User: The target is a DUF1659 domain-containing protein from Enterococcus, and the binder is a nanobody. The site spans a helix and nearby strands and loops.

Target: MKLHKQTKLTAQLTIVGEEKPQKQTFANVIENPEGTAIMALGEVMASFDPENTSVASMIETVEFEHTN

Starting nanobody: QVQLQESGGGLVQPGGSLRLSCAASGTDDVPIALGWYRQAPGKERELVASIIRGFPPLYAESVEGRFTISRDNVKNTLYLQMNSLKPEDTAMYYCRDFTSGSWGQGTQVTVSS

Predicted starting complex, target first:
């Protein structure tokens, strides 16, 4: 039996003046979030400081458990 | 073709409250992702609050605890309750639908003694 355990999303944000992207993770997201909602979340995260922040990517991580 | 229409702005004293509304029309579906932006003179438009299907509301640090975003899916209307207003909240406030990229025309909020 395949059971969904967790979905998390990680926004990778490019910050002006920083070489490494900043990562921000949202745990316990609903199963199978809509792609448009995922991309909107990335835009939201960048929009809090638009002069210095842009979204590089959104990473979806899904964990399943297989049991008997 | 999502169409957005803001209302509820005005002149208010520091410590006061306003409630902004944004009516969404031109679509059969409930919008997936909506938000409020603001733009003060000489500054870029910045996100204030967002509401995205499947996620909790998110707020700019400067307004957290004072502003509350909500929506009525029956009326297709987005709200922003603004409490404990400060002069730095003075800006043109815009509603946005993130899926279509549409903007409303804006409603002015001015906080001044």

How are edits judged?

Model: Each step is compared with the parent, the best design so far. Structures and binding changes are all computed predictions, not measurements. Edited residues belong to the nanobody, numbered sequentially rather than by an antibody scheme.

User: In CDR2, I52 touches target A37, A40, L41 and V44. Tell me what I52→T does to affinity.

Model: It raises predicted affinity, so this becomes the parent. The smaller threonine keeps only target L41, and the contacts don't explain the gain.

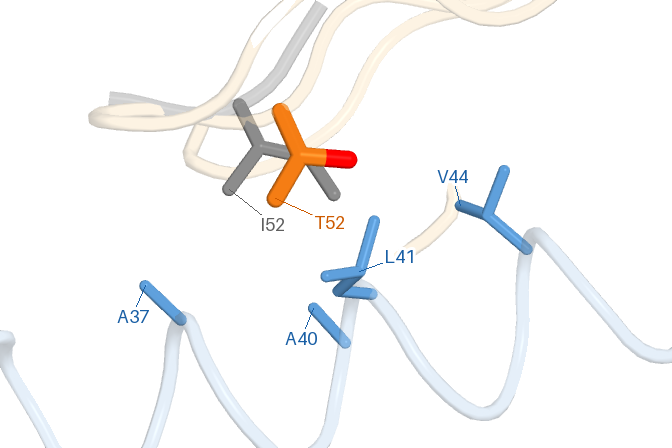
I52→T beside target A37, A40, L41 and V44, with the old side chain gray, the new orange and the target blue. Dashes in these pictures mark polar contacts in a single prediction; the discussion ignores those that don't recur across predictions.

User: T52 touches target L41, and L58 touches target F26 and F48. What's your verdict on T52→I/L58→Q?

Model: Very unfavourable; predicted binding drops sharply. Isoleucine regains its helix contacts, and glutamine adds target M45. A polar amide among hydrophobic residues may be costly, but the edits' shares are unclear.

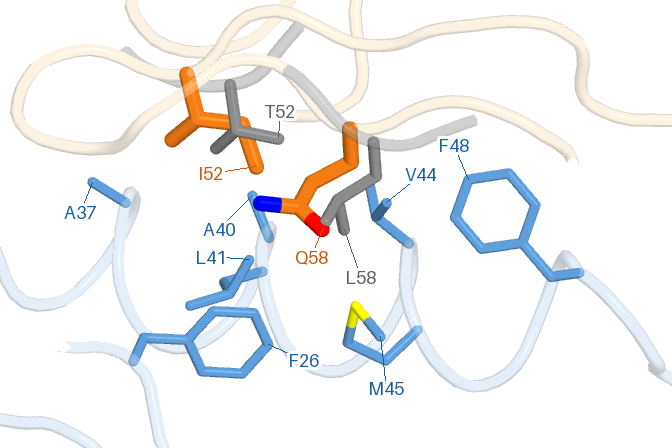
T52→I/L58→Q with target F26, L41, V44, M45 and F48.

User: In CDR1, I32 rests on target A37. What's the outcome of I32→R?

Model: A predicted reduction. Arginine forms a salt bridge with target E34 and touches T36 and A37, perhaps too little to repay partly burying its charge.

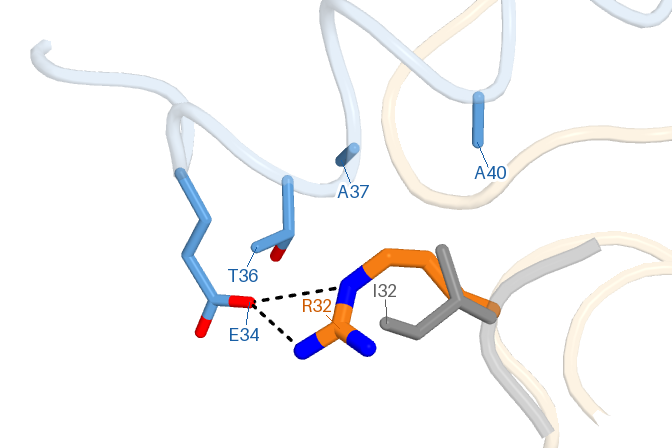
I32→R near target E34, T36 and A37.

User: T52 meets target L41, while F55 sits among target L9, V29, A37, I38 and L41. Is T52→I/F55→L likely to hurt?

Model: No, predicted binding stays about level. Leucine loses target A37 and I38, while isoleucine covers more helix, possibly compensating.

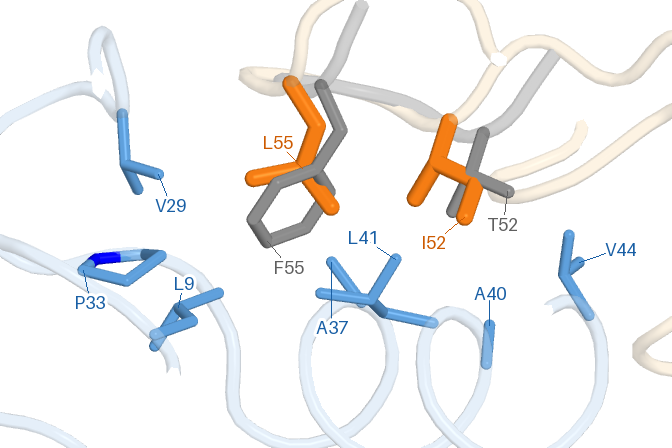
T52→I/F55→L with target L9, V29, A37, L41 and V44.

User: Weaker or stronger: F55→L alone, in that same hydrophobic pocket?

Model: Much weaker, as modelled. Leucine again loses target A37 and I38, and binder T52 loses target L41. This suggests I52 offsets the smaller side chain in the previous step.

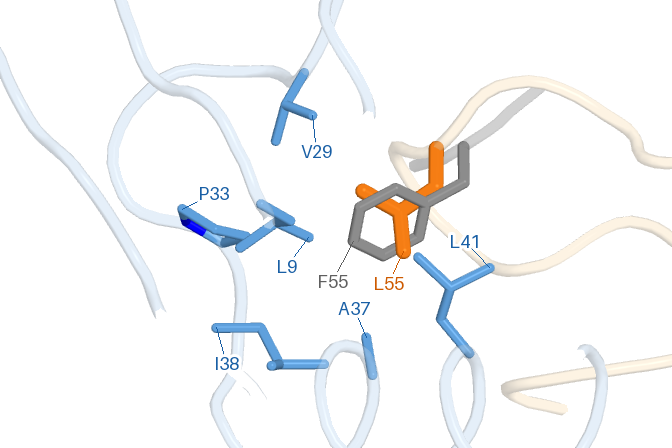
F55→L among target L9, V29, A37, I38 and L41.

User: In CDR3, T99 has no steady contact. Tell me what pairing it with the pocket edit, F55→L/T99→V, does.

Model: It lowers predicted affinity greatly. Valine only grazes target T36 and A40, apparently not making up for the lost pocket packing.

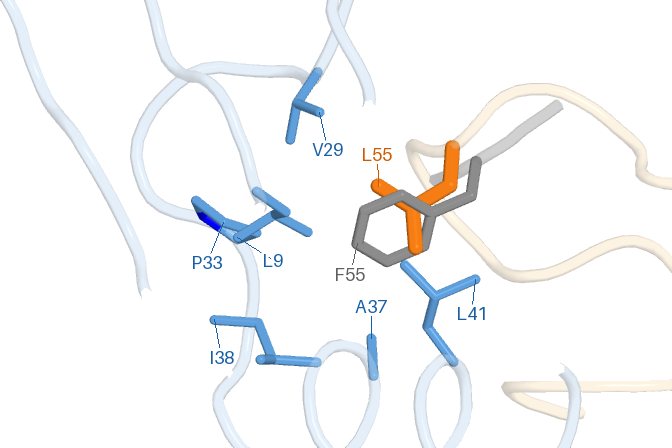
F55→L beside target L9, V29, A37, I38 and L41.

User: R53 forms a salt bridge with target E34, and F55 fills the pocket. Your verdict on R53→K/F55→Y?

Model: Very unfavourable in the prediction, which cannot place the nanobody reliably. Tyrosine's hydroxyl may suit the pocket poorly, or lysine may pair less well with target E34.

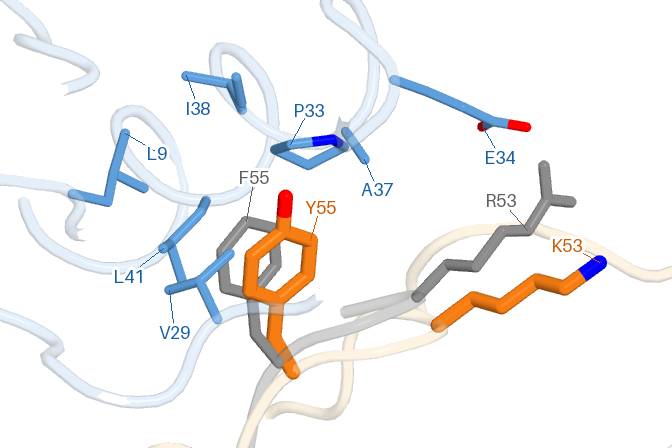
R53→K/F55→Y laid onto the parent's pose, near target L9, V29, E34 and L41.

User: With F55 in the pocket and L58 against target F26 and F48, what's the outcome of F55→M/L58→Q?

Model: A predicted improvement, and the new parent, still carrying T52. Methionine keeps the pocket contacts, glutamine adds target M45, and binder G54 gains a backbone hydrogen bond to target I30. Flexible methionine may fit better, though neither edit is isolated, and that bond also appears in losing variants.

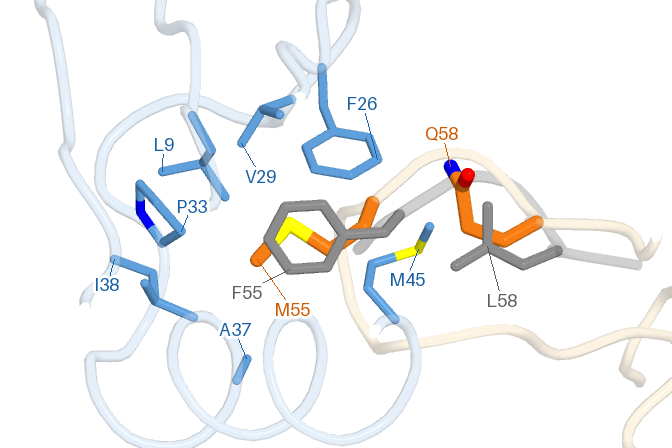
F55→M/L58→Q with target L9, F26, V29, I38 and M45.

User: Q58 lies against target F26, M45 and F48. Is Q58→R likely to hurt?

Model: Yes, predicted binding falls steeply. Arginine touches the same residues, so the likely cost is placing a charge on a hydrophobic patch.

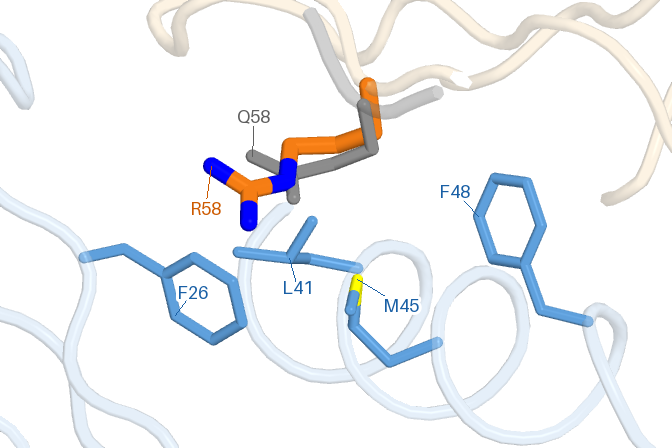
Q58→R against target F26, L41, M45 and F48.

User: G54 bonds to the backbone of target I30, and F98 touches target V44. Weaker or stronger with G54→W/F98→N?

Model: Far weaker by prediction, with no dependable pose. Tryptophan may crowd the backbone contact, and asparagine may sacrifice hydrophobic packing.

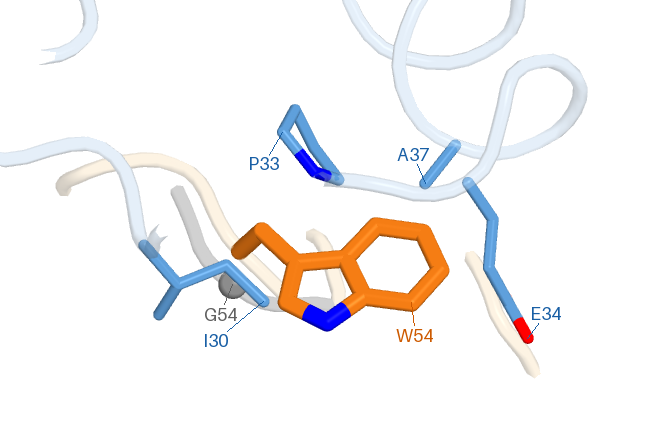
G54→W laid onto the parent's pose, near target I30, P33, E34 and A37.

User: In CDR1, D29 makes no lasting contact. Tell me what D29→E does.

Model: It leaves predicted affinity essentially unchanged. Glutamate keeps the charge and likewise finds no steady partner.

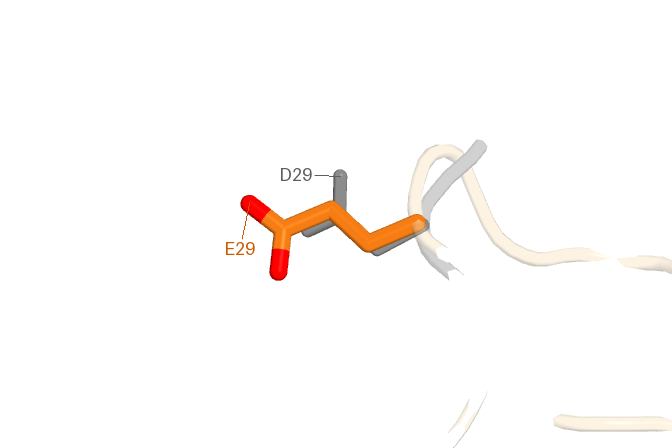
D29→E, with no target residue close enough to draw.

User: A33 just brushes target A40 and V44. Your verdict on A33→D?

Model: Very unfavourable; predicted binding plunges and the placement becomes uncertain. A carboxylate probably sits badly against this nonpolar helix face.

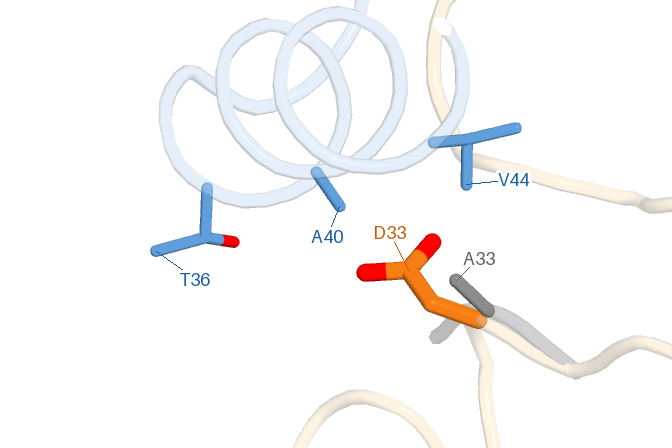
A33→D laid onto the parent's pose, near target T36, A40 and V44.

User: M55 occupies the pocket, while P57 has no steady contact. What's the outcome of M55→L/P57→I?

Model: No meaningful predicted shift. Leucine loses target I38 but keeps A37, and I57 finds no partner. New contacts elsewhere, including binder P56 on target F26, may compensate.

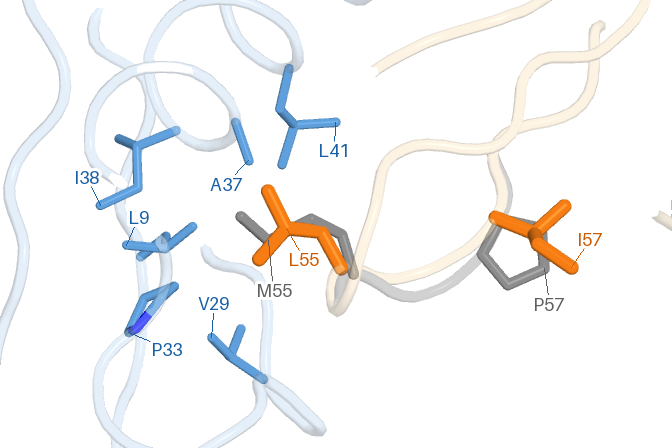
M55→L/P57→I with target L9, V29, A37, I38 and L41.

User: T52 now touches target A37 and L41, beside M55 in the pocket. Weaker or stronger with T52→I/M55→L?

Model: Neither, as modelled. Isoleucine adds target A40 and V44 while leucine loses target I38, plausibly an even trade.

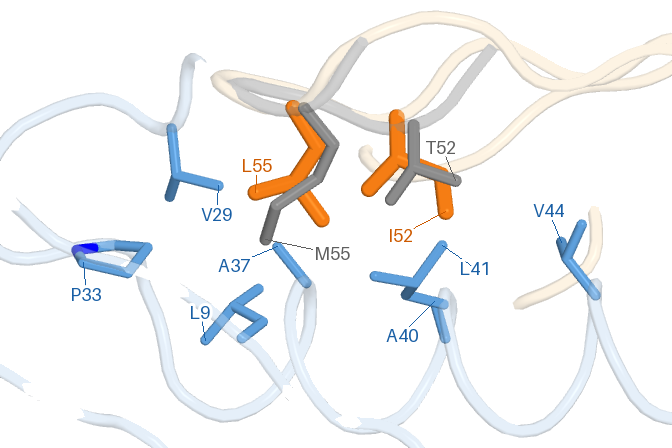
T52→I/M55→L with target L9, V29, A40, L41 and V44.

User: Given G54's backbone bond to target I30, tell me what G54→S does.

Model: It lowers predicted affinity severely, leaving no trustworthy pose. Since even serine is costly, the loop probably needs glycine's small size or unusual backbone angles.

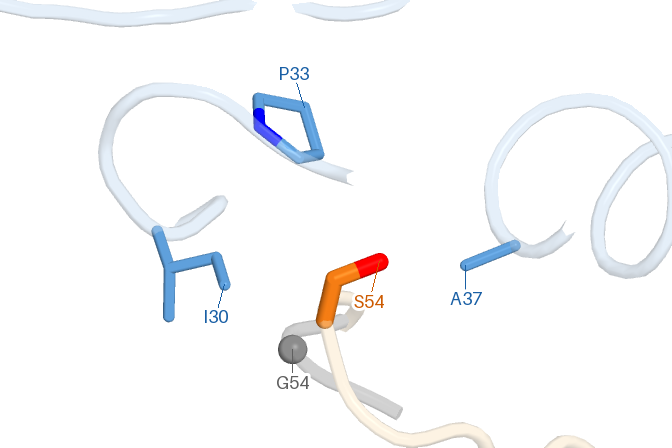
G54→S laid onto the parent's pose, near target I30, P33 and A37.

User: T52 touches target A37 and L41, Q58 touches target F26, M45 and F48, and T99 has no steady partner. Your verdict on T52→I/Q58→L/T99→V?

Model: Favourable; predicted binding rises, making this the parent. I52 adds target V44, L58 trades target M45 for L41 and V44, and V99 meets target T36. Binder M55 also exchanges target I38 for F26. Broader hydrophobic packing probably helps, but no single edit can take the credit.

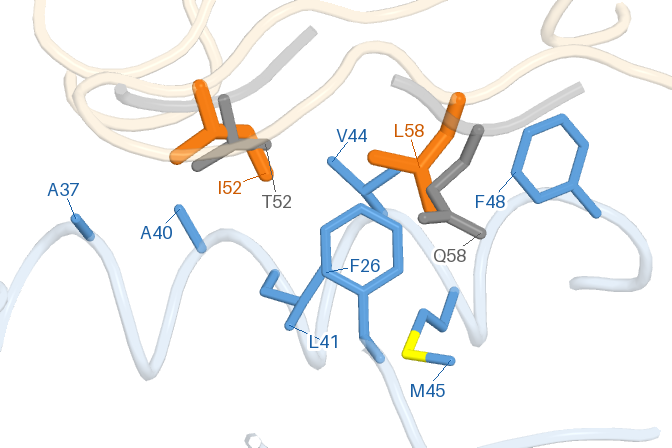
T52→I/Q58→L with target F26, A37, L41, V44, M45 and F48.

User: D29 still lacks a partner, and M55 touches target L9, F26, V29, A37 and L41. Is D29→E/M55→L likely to hurt?

Model: Yes, it weakens predicted binding. Leucine loses target F26 and A37, and binder L58 loses target L41 and V44. With D29→E neutral earlier, the pocket edit is the likelier cause.

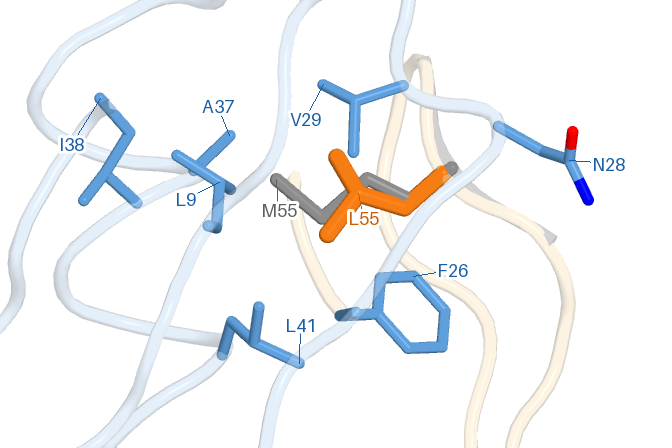
M55→L among target L9, F26, V29, A37 and L41.

User: Which design comes out best overall?

Model: The current parent, which differs from the start only by F55→M/T99→V, since positions 52 and 58 have reverted. It is predicted to bind far better than the start, with a confidently modelled interface.

Final nanobody: QVQLQESGGGLVQPGGSLRLSCAASGTDDVPIALGWYRQAPGKERELVASIIRGMPPLYAESVEGRFTISRDNVKNTLYLQMNSLKPEDTAMYYCRDFVSGSWGQGTQVTVSS

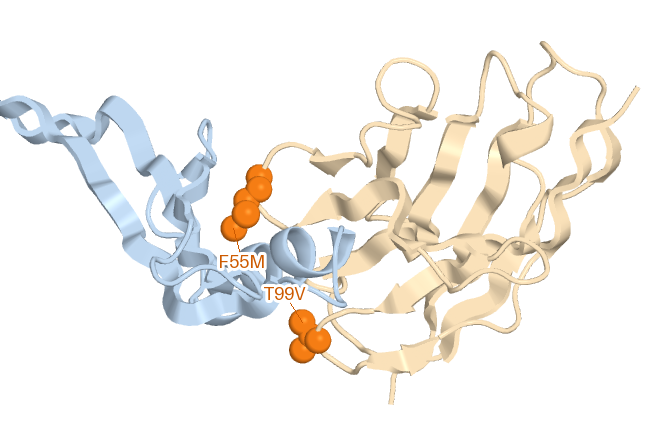
The final complex, with the target pale blue, the binder pale orange and the F55→M/T99→V side chains as orange spheres.

User: What does this target want from a binder?

Model: The predictions favour a hydrophobic interface centred on CDR2. Binder position 55 wants a nonpolar side chain that fills the pocket around target L9, V29 and L41. The best design uses methionine, while variants with leucine range from level to far worse. Glycine is favoured at 54, against the backbone of target I30.

Binder I52 and L58 cover the helix and neighbouring aromatics, though threonine and glutamine also appear in improved designs, so these positions are best judged in combination. Around them, binder L47, F98 and V99 add packing, and R53 and R96 pair with target E34 and E43.

The predictions argue against arginine at binder 32 or 58, aspartate at 33, and replacing G54. An added contact, even a salt bridge, does not by itself mean better predicted binding.